Student: The target is a large polyvalent protein associated domain-containing protein, possibly just one domain of it. Its site is mostly loops, with a little strand and helix.

The target sequence is: MAYVSQEKKKELAVGIKKVLKKYKMKGTIAVNNHSTLVVNLKSGPINFAAQSSHYQVNPYHVESQWTGVAKEFLLELLEAMKGEGTGWFDKSDIMTDYFHTAWYNDINIGKWNKTYELTA

The starting design, a helical minibinder of 86 residues, is: SAERRAVEQHLARLQRGLDAEISEARRQGKRGRGLRRLERLDRRVRRMRHRAARVTSRAEADRLDEEAEDVQERMNEAWDEIEAAQ

In silico complex, binder last:
Amino acid sequence: MAYVSQEKKKELAVGIKKVLKKYKMKGTIAVNNHSTLVVNLKSGPINFAAQSSHYQVNPYHVESQWTGVAKEFLLELLEAMKGEGTGWFDKSDIMTDYFHTAWYNDINIGKWNKTYELTA
Amino acid sequence: SAERRAVEQHLARLQRGLDAEISEARRQGKRGRGLRRLERLDRRVRRMRHRAARVTSRAEADRLDEEAEDVQERMNEAWDEIEAAQ
């Protein structure tokens, strides 16, 4: 069963914060329903060209759905969220909608009531 | 208002997640402090939803949204206790 503890979140947060700082992004790190590590992106210089006030990144399609600096950032962020060598695994088969991972990873660009703010 | 609807939706999702965690803990037979913490949070969220239905300002909606984030963090702490009590 997917699970990410508060202690694991704190461990992963070190790498996640480094990636955010590298790209001058601001965001928060949370856990939802004990199973999902969530990064909410609040503001930064990366233009994601989102079509709505909130957009959730598909972690399985970053390579195909994003380009340029947005793709590079999202790939690095996702790697930090996985924390290779810290108990991460992914035995999912997305072709049959079968998901079996150590925990789920969500990346949100903005929130329902607070759109991501593109800075200079 | 859009602000009221957004916070109501956030609290509804939070309530559903909390209900699922309480049900799972009971199914596992976990009757200790962690479950009691979840049950207290359940009552808190119900009160917050009552408040959300009467939101008339953005400041009120923002405060409730922040409270919802606090509840999620406390739910996660309670679940860590449930997992540790194995």
């Amino acid at each position: 069963m997917a699970y990410v503890s508060q202690e694991k979140k704190k461990e992963l947060a070190v790498g996640i914060k480094k990636v955010l700082k590298k790209y001058k992004m601001k965001g928060t790190i949370a856990v939802n329903n004990h199973s999902t590590l969530v990064v909410n992106l609040k503001s930064g210089p990366i233009n994601f060209a989102a079509q709505s006030s909130h957009y959730q990144v598909n972690p399985y399609h970053v390579e195909s759905q994003w380009t340029g600096v947005a793709k590079e950032f999202l790939l690095e962020l996702l790697e930090a969220m996985k924390g290779e060598g810290t108990g991460w695994f992914d035995k999912s088969d997305i072709m049959t909608d079968y998901f079996h991972t150590a925990w789920y990873n969500d990346i949100n660009i903005g929130k329902w009531n607070k759109t991501y703010e593109l800075t200079a | 208002s859009a602000e009221r609807r957004a916070v109501e939706q956030h609290l509804a999702r939070l309530q559903r997640g909390l209900d699922a965690e309480i049900s799972e803990a009971r199914r596992q037979g976990k009757r200790g402090r962690g479950l009691r913490r979840l049950e207290r949070l359940d009552r808190r969220v119900r009160r917050m939803r009552h408040r959300a239905a009467r939101v008339t300002s953005r400041a009120e909606a923002d405060r409730l949204d922040e409270e919802a984030e606090d509840v999620q963090e406390r739910m996660n702490e309670a679940w860590d206790e449930i997992e540790a009590a194995q």

How do they meet?

Tutor: All the structures and outcomes we discuss are computed, not measured. Binder helix 3 makes most of the contacts, running from target K111 past V31, N32 and H34 to Y3, S5 and Q6. From helix 1, binder E21 reaches target N33 and H34.

Student: What does W79F do in helix 3?

Tutor: It ranks worse than the start. Binder W79 rests against target Y3 and H34, while the phenylalanine design cannot be placed reliably. The smaller ring may fail to span both aromatic neighbors.

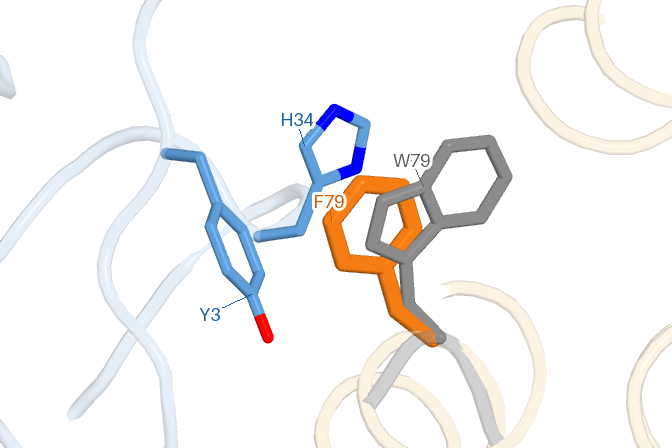
W79F on the earlier design's pose near target Y3 and H34, with the old side chain gray, the new one orange and target residues blue. Only one of the repeated predictions is pictured each time, with dashes for its possible hydrogen bonds; some don't hold up in repeat predictions, and the text doesn't count them.

Student: And D65E, in the same helix?

Tutor: That is computed to be unfavorable too. Binder D65 forms a salt bridge with target K111, and glutamate leaves the binding mode uncertain. Since the charge is unchanged, the extra length is the likely problem.

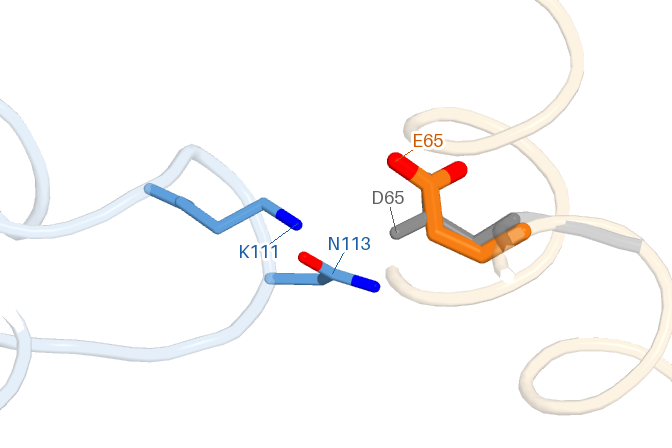
D65E overlaid on the earlier pose, with target K111 and N113.

Student: What about A20Q with Q72N?

Tutor: The pair ranks better and becomes the best design so far. Binder position 20, in helix 1, has no lasting target contact either way. In helix 3, Q72 lies against target V31 and N32, whereas the shorter N72 hydrogen-bonds to the V31 backbone. That bond may explain the gain, though the mutations are not separated here.

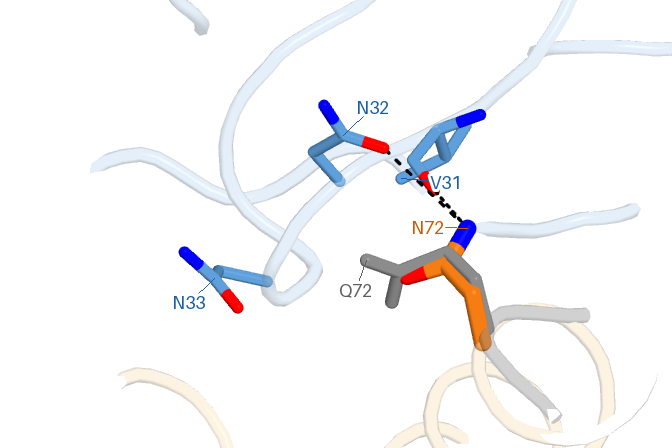
Q72N beside target V31, N32 and N33.

Student: Suppose we add E3N and D62S.

Tutor: Together they are predicted to be beneficial, and both carry forward. In helix 1, N3 settles against target W112, where E3 has no stable contact. In helix 3, D62 grazes target K114, while S62 grazes W112 and N113. Binder R58 and N72 also gain hydrogen bonds to the backbone of target N113 and N33, respectively. Shedding two negative charges may help the binder nestle against the W112 loop.

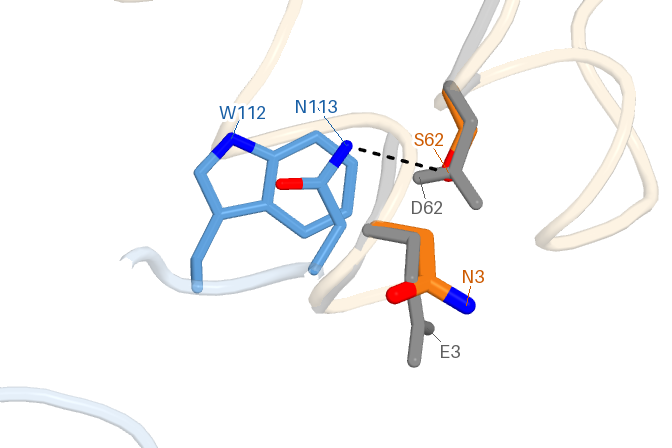
E3N and D62S near target W112 and N113, with the old binder laid onto the new pose.

Student: What if N72Q restores the glutamine?

Tutor: It ranks worse than the best design so far. Binder N72 hydrogen-bonds to target N32 and the backbone of V31 and N33. Glutamine keeps only the N33 bond and leans on N32. This single change supports asparagine, whose shorter reach seems to position the amide better.

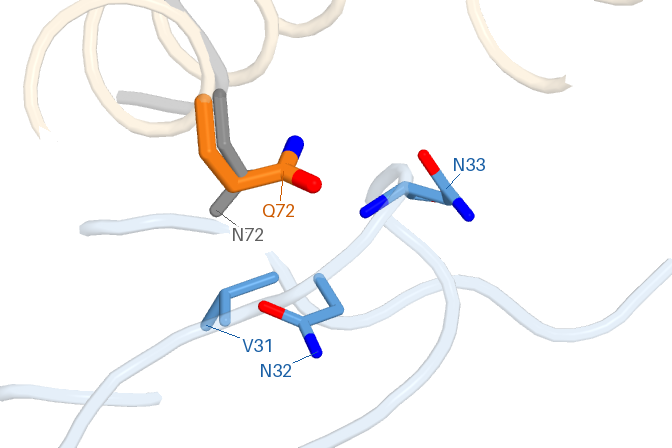
N72Q with target V31, N32 and N33.

Student: And N72D?

Tutor: It is predicted to be strongly deleterious, and no dependable complex emerges. Aspartate is about the size of asparagine, but its charged side chain cannot donate hydrogen bonds, which probably suits the target's backbone carbonyls poorly.

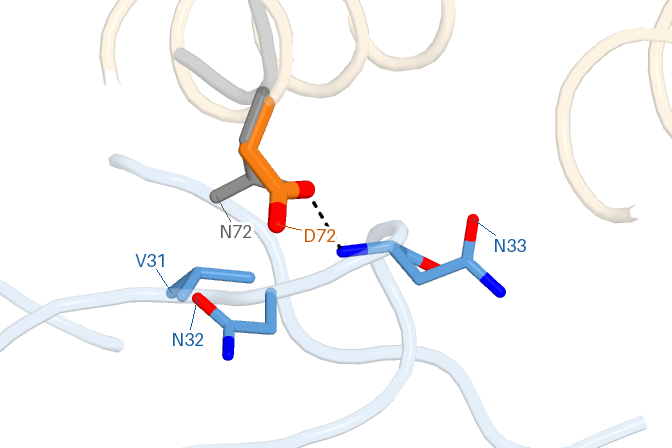
N72D facing target V31, N32 and N33.

Student: How do S62D and D80L fare, both in helix 3?

Tutor: They rank far worse, and the binder's placement becomes unclear. S62 only brushes the target, but D80 hydrogen-bonds to target Y3 and the Q6 backbone while touching S5. Leucine cannot make those bonds, so it is the likelier cause, though the restored charge at 62 could contribute.

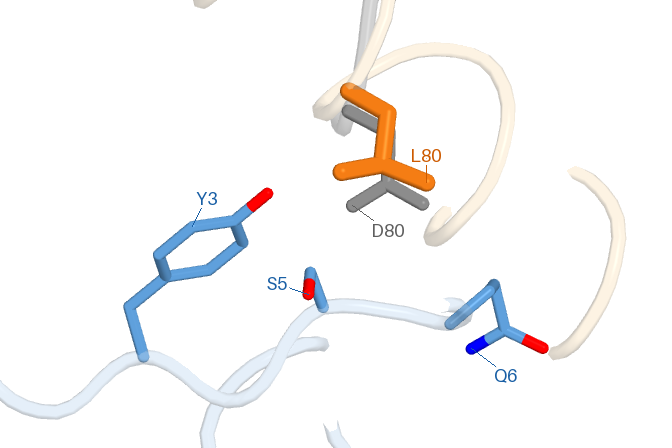
D80L laid onto the earlier pose, near target Y3, S5 and Q6.

Student: What happens with N3R in helix 1?

Tutor: This is computed to be highly unfavorable. Binder N3 sits against target W112, and with arginine there is no convincing docked arrangement. A long, positive side chain may fit badly beside a loop carrying target K111 and K114.

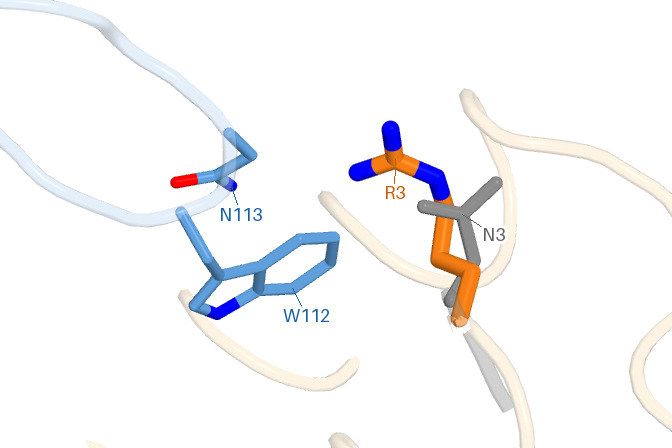
N3R on the earlier pose, beside target W112 and N113.

Student: And D65E combined with E83F, near the end of helix 3?

Tutor: The design ranks worse. Binder E65 touches target W112 and N113 but lacks the salt bridge that D65 makes to K111. F83 loses the contact that E83 has with target Y3. Either loss could matter, and D65E is already unfavorable alone in the starting design.

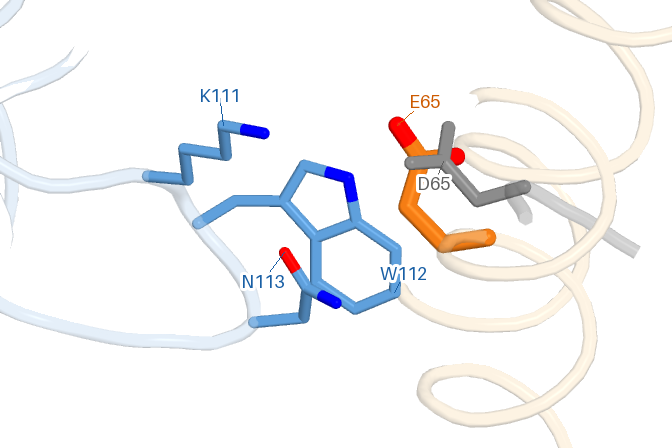
D65E among target K111, W112 and N113.

Student: What does E21K do in helix 1?

Tutor: It ranks far worse. Binder E21 touches and hydrogen-bonds to target H34, while the lysine design has no trustworthy pose. The histidine plausibly favors a hydrogen-bond acceptor here, which lysine's positive side chain cannot supply.

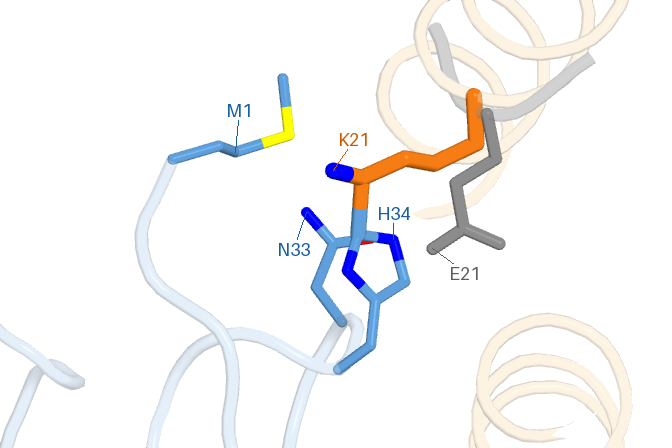
E21K near target M1, N33 and H34.

Student: How about N76L with E83F?

Tutor: That combination is predicted to be very deleterious, with no well-defined complex. Binder N76, in helix 3, contacts target Q6 and V31 and hydrogen-bonds to the backbone of V31 and H34. Leucine could bury those polar groups without partnering them. However, E83's contact with target Y3 is also at stake, so the blame may be shared.

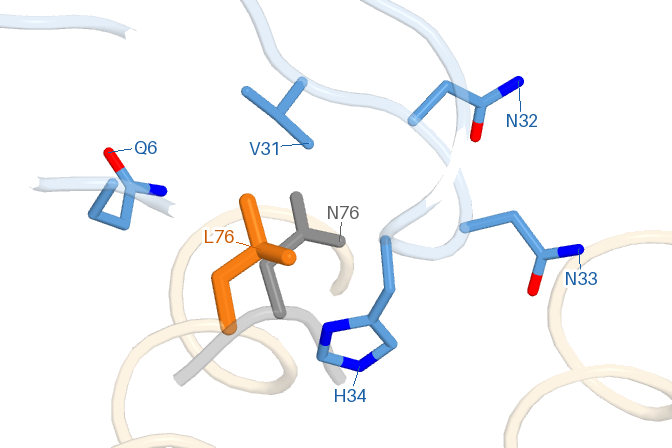
N76L beside target Q6 and V31 through H34.

Student: And E21D with N76G?

Tutor: This design ranks far worse and cannot be positioned with confidence. Aspartate retains the acid facing target H34. Glycine removes the amide that bonds to the target backbone and tends to destabilize helices, making it the stronger suspect, although the pair alone cannot settle that.

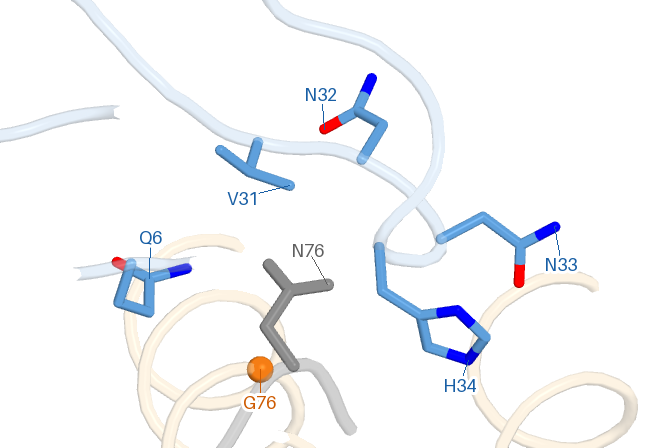
N76G with target Q6 and V31 through H34.

Student: What about D80E and E83L?

Tutor: They are computed to be strongly unfavorable. Binder E80 keeps the bonds to target Y3 and Q6, and L83 still touches Y3. Elsewhere, though, binder N72 and N76 lose their bonds to the backbone of target N33 and H34, respectively, and W79 leaves Y3. A local change in shape may be shifting the whole helix.

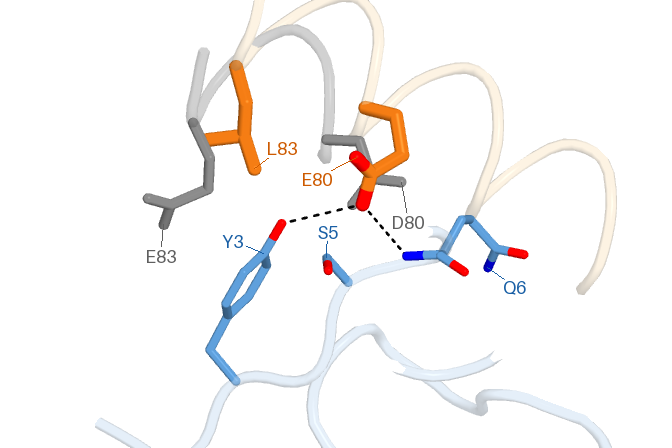
D80E and E83L near target Y3, S5 and Q6.

Student: How does E21D do alone?

Tutor: It ranks better, giving a new best design so far. Binder D21 keeps the packing and hydrogen bond with target H34, and binder M75 and N76 now touch that histidine too, although N72 loses its bond to target N32. The shorter acid may let H34 sit closer to helix 3. This also points to N76G as the problem in the earlier pair.

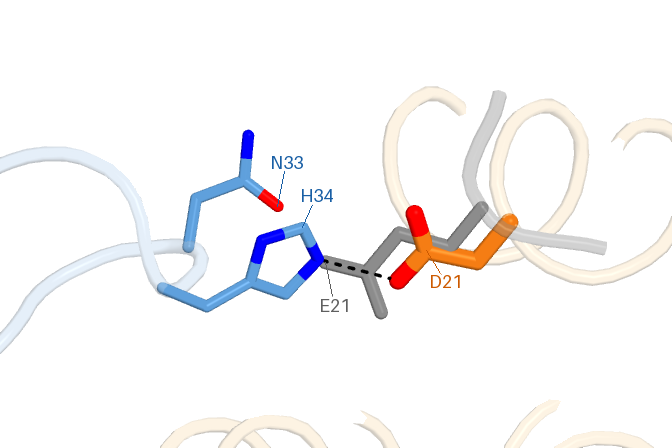
E21D beside target N33 and H34.

Student: From there, what does N76Q do?

Tutor: The prediction is strongly deleterious. Binder Q76 touches more of the target and bonds to H34, but gives up the V31 backbone bond. Binder N72 trades target N33 for N32, and W79 loses target Y3. Even with D65 regaining its salt bridge to target K111, the longer amide seems to push the helix out of alignment.

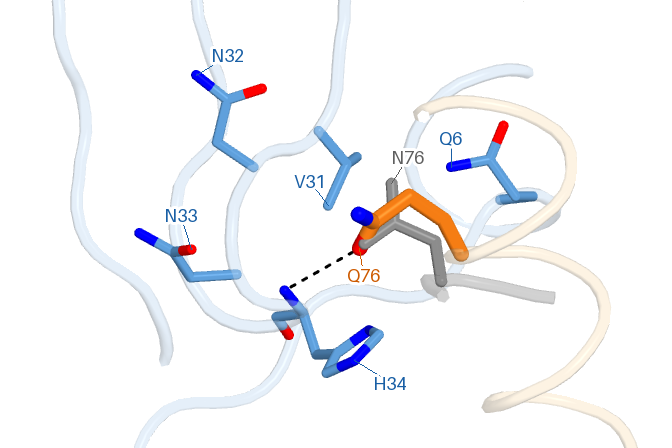
N76Q among target Q6 and V31 through H34.

Student: And A6V with D21E, both in helix 1?

Tutor: They rank far worse. Binder position 6 still touches target W112, position 21 still bonds to target H34, and D65 gains a hydrogen bond to W112. But binder M75 and N76 lose their packing against H34. That fits a preference for the shorter acid, while the contacts leave valine's share unexplained.

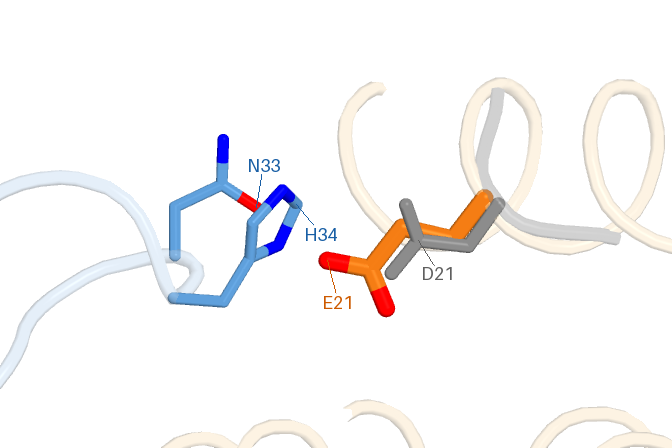
D21E with target N33 and H34.

Student: What about E83L alone?

Tutor: It is computed to be favorable and is kept. Like E83, binder L83 lies against target Y3, while M75 loses its contact with target H34. No new contact explains the gain, but a nonpolar side chain may suit the tyrosine ring better. D80E now looks like the liability in the earlier pair, though that design also differs at position 21.

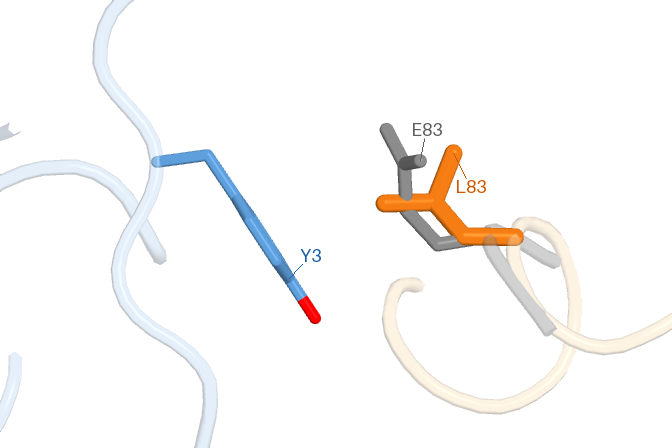
E83L next to target Y3.

Student: And R58M with N76E, both in helix 3?

Tutor: That design ranks far worse. Binder M58 still touches target N113 but lacks arginine's bond to its backbone. E76 bonds to target N33 and H34 but loses the V31 backbone. As with N76Q, binder N72 trades N33 for N32 and W79 leaves Y3, again suggesting that position 76 is too long. Gains between binder D65 and target K111, and binder D80 and target Q6, apparently do not compensate. Neither mutation is isolated.

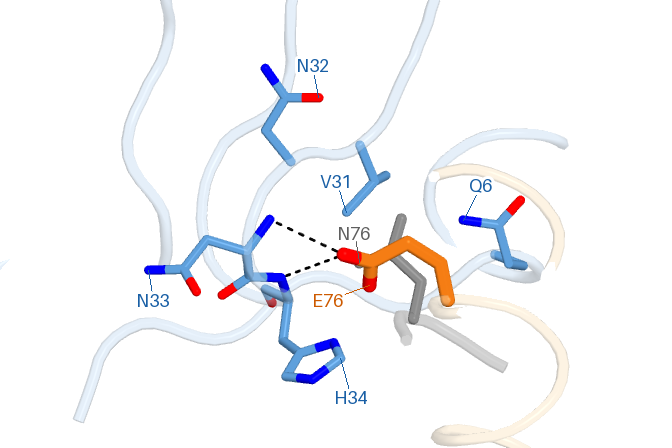
N76E near target Q6 and V31 through H34.

Student: Which design is best overall?

Tutor: The one carrying E3N, A20Q, E21D, D62S, Q72N and E83L. It ranks far better than the start, and its interface is predicted with confidence.

Its sequence is: SANRRAVEQHLARLQRGLDQDISEARRQGKRGRGLRRLERLDRRVRRMRHRAARVTSRAEASRLDEEAEDVNERMNEAWDEILAAQ

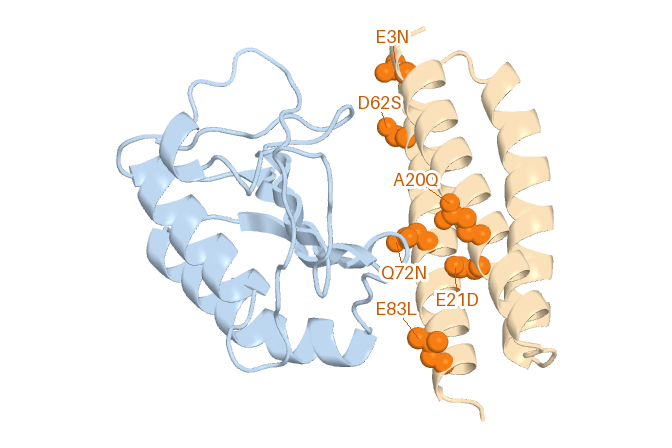
The whole final complex, with the target pale blue, the binder pale orange and side chains that differ from the start as orange spheres.

Student: So what does this target want from a binder?

Tutor: The predictions favor short polar side chains at the center: asparagines at binder 72 and 76 to bond with the backbone of target V31, N33 and H34, and aspartate at 21 for H34 itself. Around target Y3, they favor a large tryptophan at 79, a hydrogen-bonding aspartate at 80 and a nonpolar leucine at 83.

At the other end, the favored design surrounds target W112 with compact binder residues N3, A6, V7, A61 and D65. Binder R58 and S62 hydrogen-bond to target N113, and E69 forms a salt bridge with target K111, though most of these are never varied alone.

The predictions argue against longer side chains at 65, 72, 76 and probably 80, lysine at 21, arginine at 3, aspartate at 72 and a smaller ring at 79. Extra contacts appear to be a poor trade when they cost hydrogen bonds to the target's backbone.